A helical minibinder against a DUF3617 domain-containing protein

The binder covers a mixed surface on the DUF3617 domain-containing protein from Ponticaulis: a short helix, strands bearing acidic side chains, and loops that present hydrophobic ones. All structures and binding changes described here are computed, by a model that assesses predicted interfaces, and none is measured.

Target sequence: MRTGLLGALALVFSSTAAAQSISLTEGEWTHTRATAVHGDPEIETRTVCVTSDMSETDYTALAARFSEPLFCEPEGVTETETGASFTMNCGLGSMYRSGEGVINIQSAEAYTVEARARLNIPGSARIYSTITETATRTGDC

Starting binder, 71 residues: HHHHHHNDEEQERKKQAKIKFLQELQEEYKFLQDFLKNNPGESKGIRKYIKQKLKQMKRVIKVLIYLIAQM

Predicted starting complex, target first:
């Protein structure tokens, strides 16, 4: 009766392979990104119109959107109770080597991403940039 | 000559690697900055990517200057 161990292993693989659909409310969304290395953060704000075609998404897509301005790609996405955690792998032209982040979904109208990424500096392995982003629906397009 | 002398040589190599990297970044930064100035008609997507890269390079340049100064 211990062949049920294989069933427990399948559950582990299920949790790592889950691509959960997320519904975000249509409208104008404001994204505020704070980036910090050894000091005060630099704040960037931008808006985007979320249409019906964009309102159904998933954690891999959210991680990819977060990673793109860093010239990084999400590599592993694992669902959590309130969102997902992910890692980033960064290309040869990126100022970063790698990173990790956590997406937290507050509602259909708000989420956050908290991440850190290692700077690609010769001879220094432990210098990180902290990157956080708040995304909120702030109106109609 | 012992571990301390070997460590001094390694630290100097690390410092020189950072200086070389800083010089390369400063050259690339100026090139991309000039590209944006000289090519205002370039596609919006390409200009956005270059602006994002310049922001990252500026942050790394600042950190690199600080690290070199501490060495």

The binder's second helix supplies most of the starting interface. Its Gln56 sits among target Leu70, Phe71, Met95 and Tyr96, while its Lys55 and Arg59 face the acidic strands. The first helix adds contacts with the loops. Each step edits the parent sequence, the best design so far, and is compared with it.

Step 1 changes binder Phe21 to Ile and Lys62 to Gln, and predicted binding is much weaker. In the parent sequence, Phe21 on the first helix rests against target Pro122, while Lys62 on the second only grazes target Glu42. The variant cannot be placed reliably on the target. Aromatic rings stack well on proline, making the lost ring a plausible cause, but the two edits are not separated.

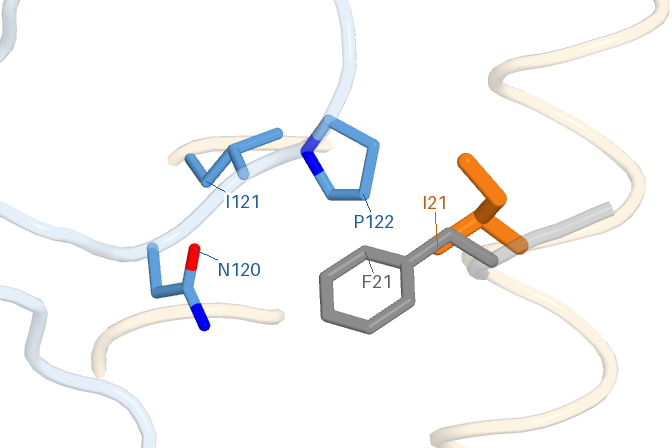
Binder Phe21 to Ile, with the old side chain gray, the new one orange, and target Asn120, Ile121 and Pro122 blue. Here and below, any dashes link polar atoms that lie close in one sampled model; a bond that most other predictions lack is treated as absent in the text.

Step 2, Arg59 to Lys, scores below the parent sequence. Arginine lies against target Thr35 and forms salt bridges with target Glu42 and Glu44; lysine keeps only the Glu42 bridge. Target Ile121 also trades binder Leu67 for Leu64. Since the charge is unchanged, side-chain shape and packing seem to matter here.

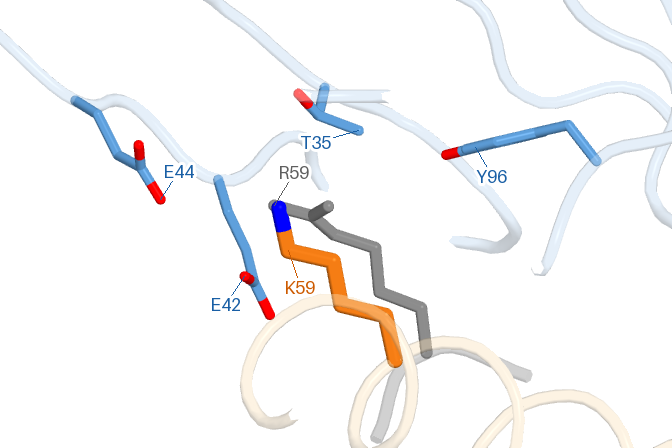
Binder Arg59 to Lys, with target Thr35, Glu42, Glu44 and Tyr96.

In step 3, Leu25 to Phe is predicted to destabilize the complex. Leucine reaches from the first helix to target Met95. The larger, rigid ring may not fit that space, though there is no dependable model of the bound variant to show this.

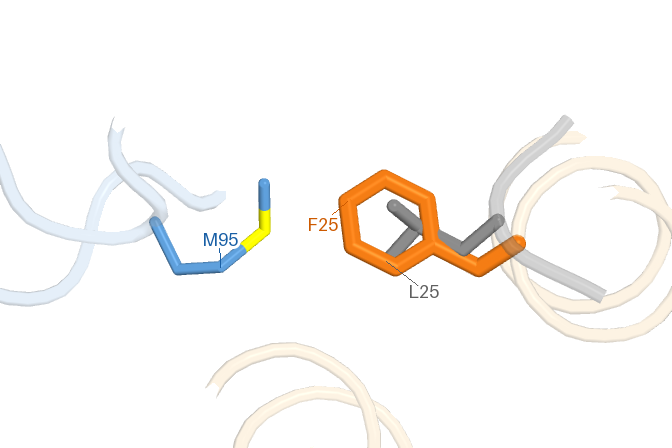
Binder Leu25 to Phe, beside target Met95.

Step 4 changes Lys48 to His, leaving predicted binding about the same. Neither side chain holds a lasting contact with the target from this second-helix position. A salt bridge appears between binder Lys62 and target Glu42 without evident benefit, and the edit is not kept.

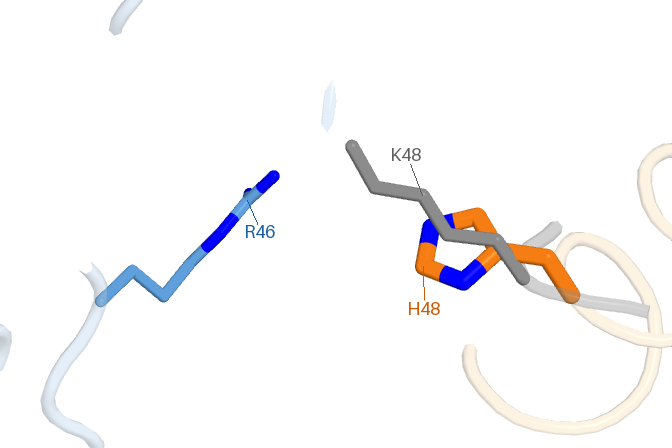
Binder Lys48 to His, with target Arg46.

Step 5, Lys53 to Gln, gives a predicted loss. Both residues reach from the second helix to lie against target Phe71 and hydrogen-bond to the backbone of target Gly93, so the local contacts do not explain it. Elsewhere, binder Leu67 leaves target Ile121, and binder Lys62 pairs with target Glu42.

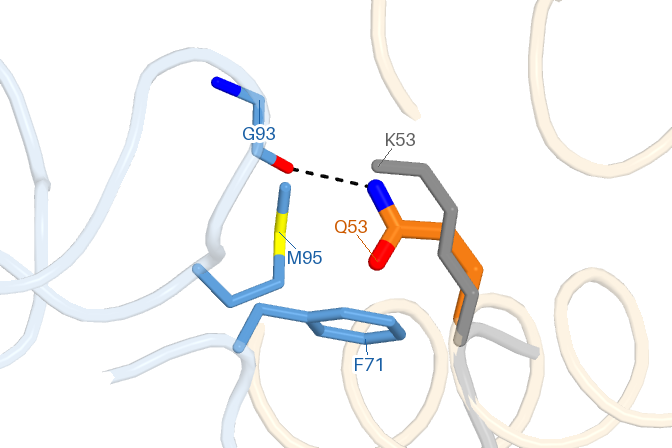
Binder Lys53 to Gln, with target Phe71, Gly93 and Met95.

Step 6 combines Lys44 to Pro with Met57 to Val, and the pair is computed to be favorable. Both lie in the second helix. Binder position 44 has no consistent target contact before or after, and valine only brushes target Met95, where methionine was well packed. Binder Lys62 gains a salt bridge to target Glu42, while binder Gln56 loses its hydrogen bond to the target Pro69 backbone. The helix may be seated differently, but neither edit can be credited alone. Both enter the parent sequence.

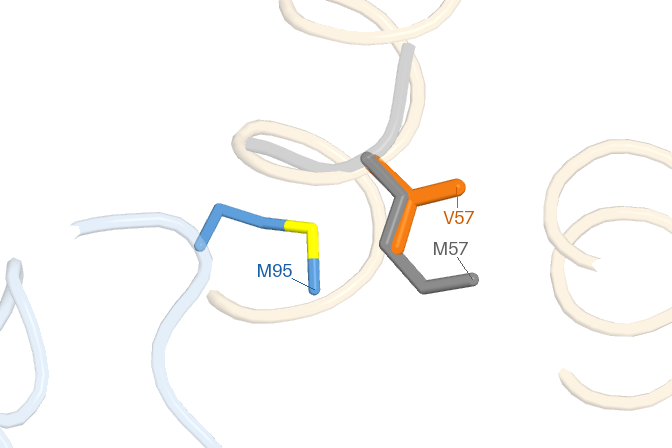
Binder Met57 to Val, beside target Met95.

Step 7, Lys18 to Trp, scores about level with the new parent sequence. This first-helix lysine hydrogen-bonds to target Ser124 and the backbone of target Pro122. Tryptophan keeps the backbone bond and exchanges the other for packing against target Ile121. Binder Gln56 regains its bond to target Pro69, and binder Val57 settles onto target Met95. The added contacts bring no net predicted gain, and lysine stays.

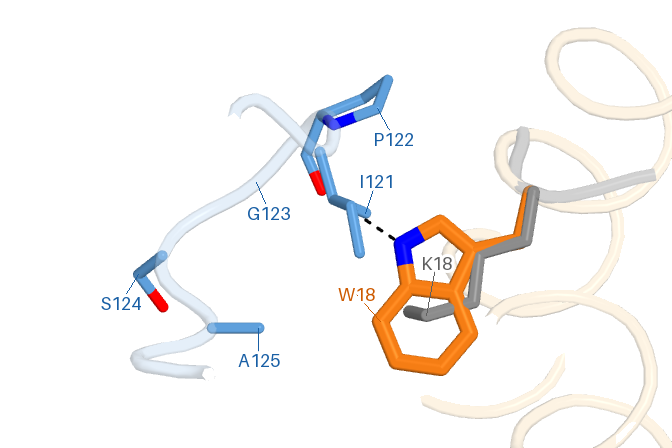
Binder Lys18 to Trp, with target residues Ile121 through Ala125.

Step 8 changes Gln52 to Asp and Lys55 to Gln, which together are computed to be neutral. On the second helix, Asp52 retains glutamine's contact with target Phe71, adds target Pro69, and forms a salt bridge with target Arg46. Position 55 gives up its packing and salt bridge with target Glu44 for a hydrogen bond, while binder Lys48 pairs with target Glu68. Gains and losses may cancel, and the pair is set aside.

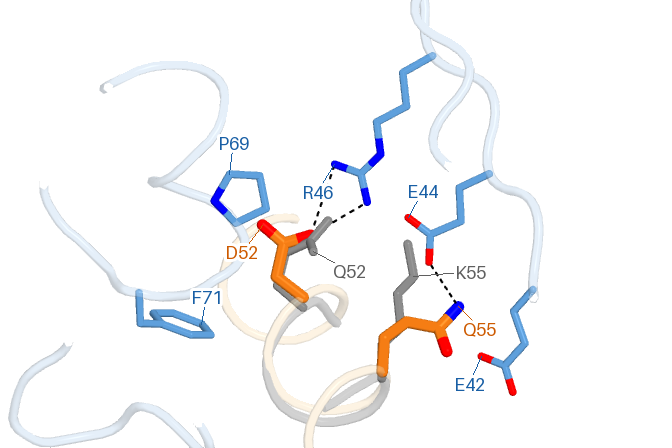
Binder Gln52 to Asp and Lys55 to Gln, with target Glu44, Arg46, Pro69 and Phe71.

With Leu25 to Val and Arg59 to Asn in step 9, predicted binding is weaker. Both side chains are shorter. Valine scarcely reaches target Met95, and asparagine touches target Val37 in place of Thr35, Glu42 and Glu44. Binder Lys18 also loses its bond to the target Pro122 backbone. Lost reach at either edited position could be responsible.

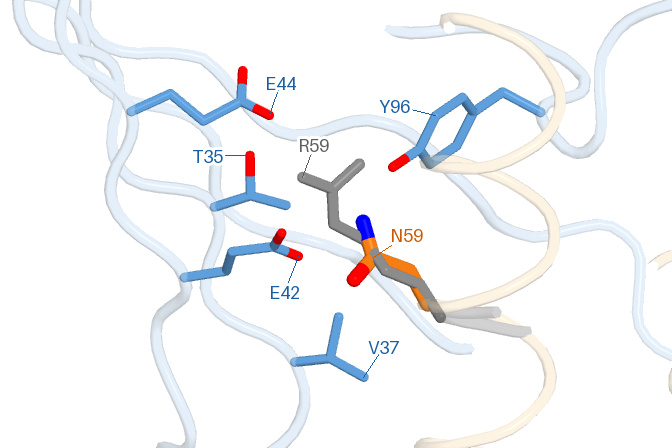
Binder Arg59 to Asn, with target Thr35, Val37, Glu42 and Glu44.

Step 10, Lys55 to Ser with Leu67 to Gln, brings a large predicted loss. In the parent sequence, Lys55 pairs with target Glu44, and Leu67, late in the second helix, leans on target Ile127. Serine is short and uncharged, and glutamine puts a polar amide by a hydrophobic patch. Either could hurt, but the variant's placement is too uncertain to tell.

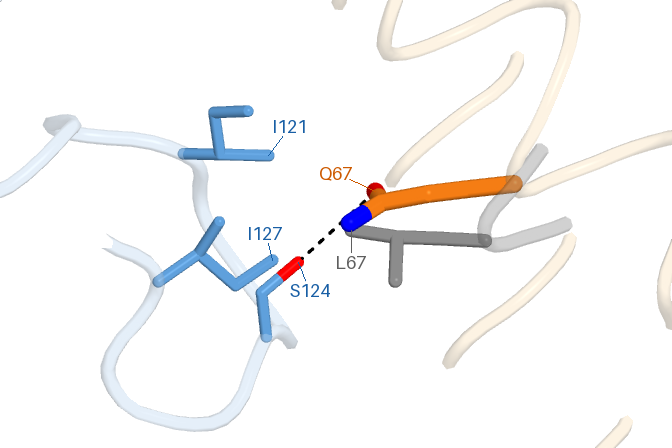
Binder Leu67 to Gln, with target Ile121, Ser124 and Ile127.

In step 11, Leu67 to Ile is computed to be unfavorable. Leucine's packing against target Ile127 gives way to glancing contacts with target Ile121, Ser124 and Ile127. Binder Val57 and Val60 gain packing on target Met95 and Ile121 respectively, but binder Lys18 loses its bond to target Pro122. Hydrophobicity alone seems insufficient: isoleucine branches closer to the backbone and may fill the space less well.

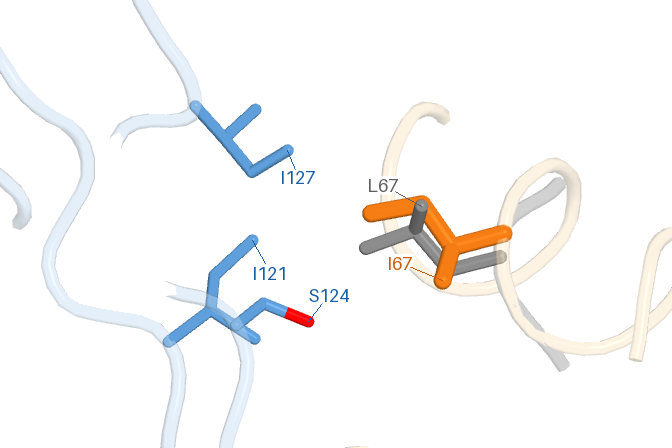
Binder Leu67 to Ile, with target Ile121, Ser124 and Ile127.

Step 12, Lys51 to Arg, makes no appreciable difference to predicted binding. Neither residue engages the target steadily from this second-helix position, and the charge is conserved. Binder Gln52 picks up a contact with target Pro69, but the parent sequence stands.

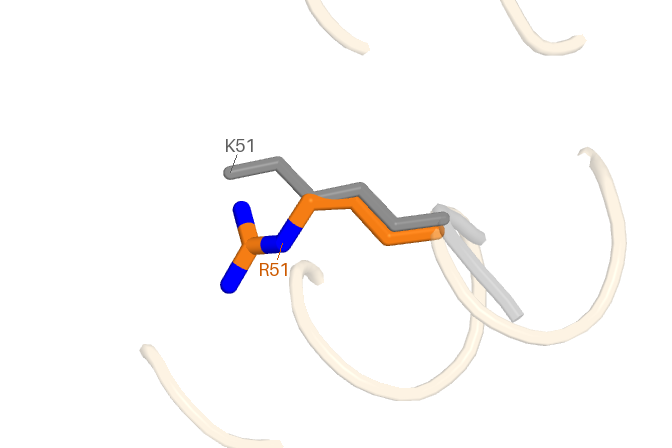
Binder Lys51 to Arg, with no target residue near enough to draw.

Step 13 changes Lys14 to Glu and scores about even with the parent sequence. Both side chains merely skim target Gly123 from the first helix, which probably explains why reversing the charge is tolerated. Binder Gln52 shifts from target Phe71 to Pro69. The edit is not carried forward.

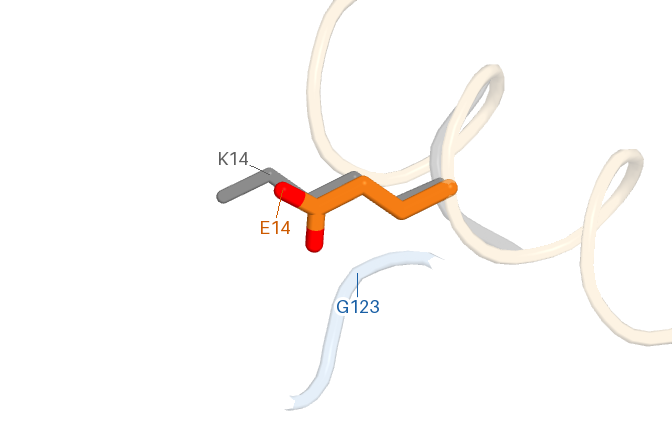
Binder Lys14 to Glu, near target Gly123.

Step 14, Arg59 to Ile, is predicted to stabilize the complex. Isoleucine surrenders the salt bridges to target Glu42 and Glu44 but stays against target Thr35. Elsewhere, binder Lys48 pairs with target Glu68, binder Gln52 meets target Pro69, and binder Gln56 bonds to that proline's backbone, while binder Lys18 loses its bond to target Pro122. The lysine and asparagine variants both lack the Thr35 contact, suggesting that packing there matters more than charge. Surface salt bridges often yield little because water competes for both partners. Ile59 joins the parent sequence.

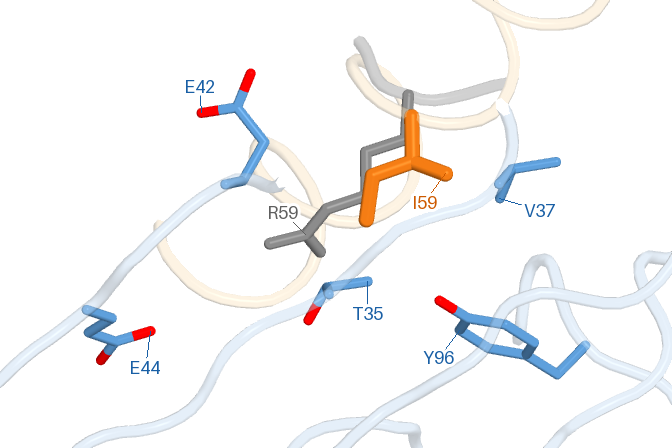
Binder Arg59 to Ile, with target Thr35, Val37, Glu42 and Glu44.

In step 15, Gln52 to Thr scores below this parent sequence. Threonine touches target Pro69 and Phe71 just as glutamine does, but binder Leu25 comes away from target Met95. Branching next to the backbone may disturb how the helices sit, though the local contacts give no clear cause.

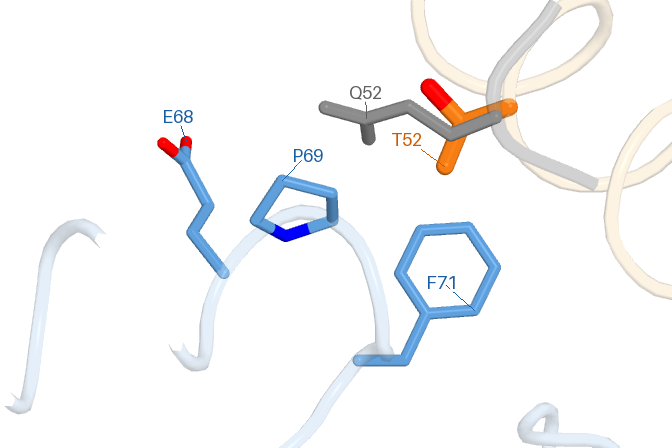
Binder Gln52 to Thr, with target Glu68, Pro69 and Phe71.

Step 16 changes Lys48 to Ala, and predicted binding is weaker. Alanine removes the salt bridge to target Glu68 and offers no contact in return. Compare step 4, where replacing this lysine has little effect: that parent sequence has no such bridge to lose. A residue's value appears to depend on the rest of the design.

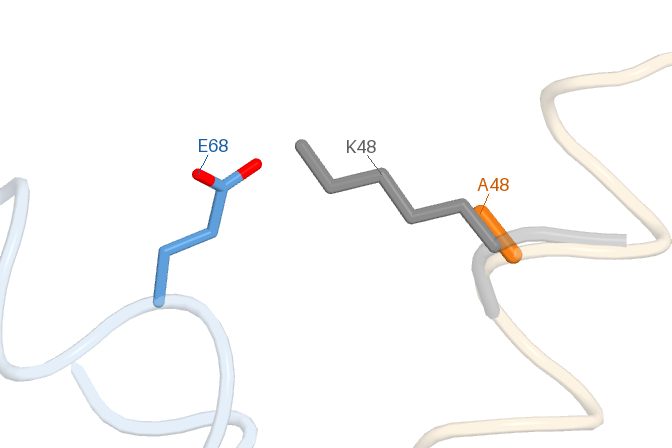
Binder Lys48 to Ala, with target Glu68.

Step 17 pairs Phe21 to His with Gln52 to Arg and is computed to be strongly unfavorable. Histidine still rests on target Pro122, and arginine keeps target Pro69 and Phe71 while adding a salt bridge to target Glu68. However, binder Lys48 loses its own bridge to that glutamate, and binder Leu25 and Val57 lose their packing on target Met95. Arginine may simply displace the lysine, and the more polar histidine may support the hydrophobic contacts poorly; their shares of the loss are unknown.

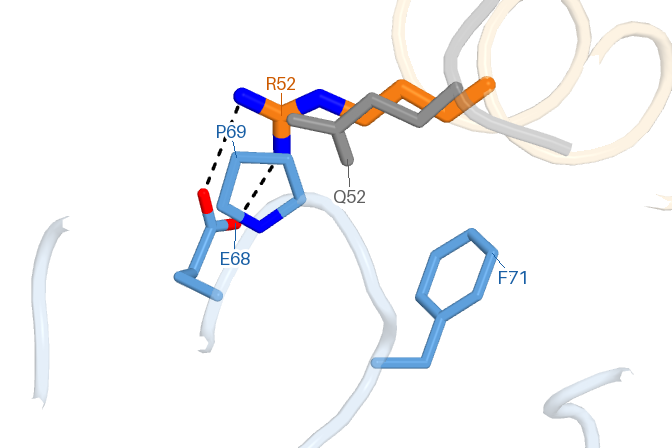
Binder Gln52 to Arg, with target Glu68, Pro69 and Phe71.

Step 18, Gln52 to Asp alone, gives a predicted gain and is kept. Aspartate preserves the packing against target Pro69 and Phe71, yet puts a negative charge near target Glu68, so the contacts do not account for the gain. The result hints that Lys55 to Gln offsets a benefit in step 8, although the parent sequences differ.

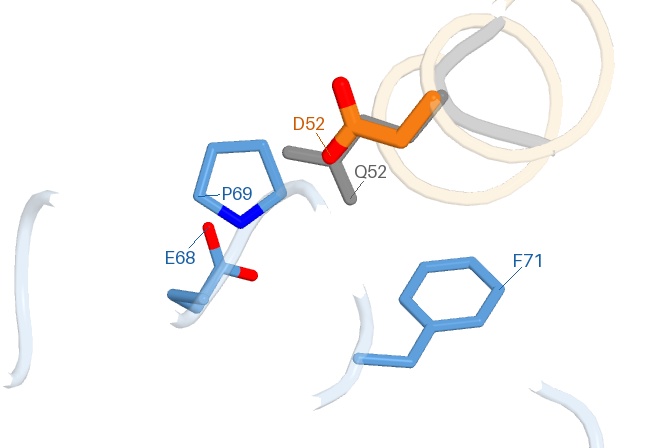
Binder Gln52 to Asp, with target Glu68, Pro69 and Phe71.

The best design overall carries Lys44 to Pro, Gln52 to Asp, Met57 to Val and Arg59 to Ile. Its predicted binding is far stronger than that of the starting binder, and its interface is modelled with confidence.

Final binder: HHHHHHNDEEQERKKQAKIKFLQELQEEYKFLQDFLKNNPGESPGIRKYIKDKLKQVKIVIKVLIYLIAQM

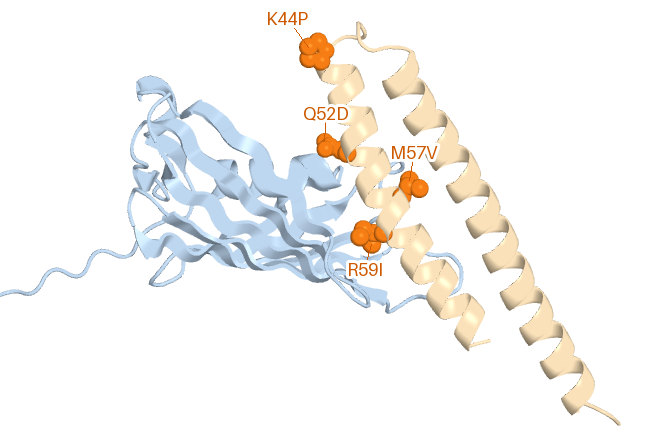
The whole final complex, with the target pale blue, the binder pale orange, and side chains that differ from the start as orange spheres.

Against this target, the predictions favor closely fitted nonpolar side chains: binder Phe21 on target Pro122, binder Leu25 and Val57 on target Met95, binder Ile59 on target Thr35, and binder Leu67 on target Ile127. Binder Gln56 lies at the center, hydrogen-bonding to target Ser94 and the backbones of target Pro69, Leu70 and Met95. Binder Tyr49 covers target Phe71, and binder Val60 and Val63 cover target Ile121, although no step tests these residues or Gln56.

Around this core, the predictions favor aspartate at binder position 52, lysine at 53, and lysine at 48 facing target Glu68. Binder Lys55 pairs with target Glu44, and binder Lys58 and Lys62 with target Glu42, but their individual worth is not isolated. Binder positions 14, 18 and 51 tolerate the edits tried. The models argue against phenylalanine at 25, threonine at 52, lysine at 59 and isoleucine at 67, and, less certainly because the edits are paired, against replacing Phe21 or making position 67 polar. Above all, they favor preserving the packing on the target's hydrophobic loops over adding a salt bridge at its expense.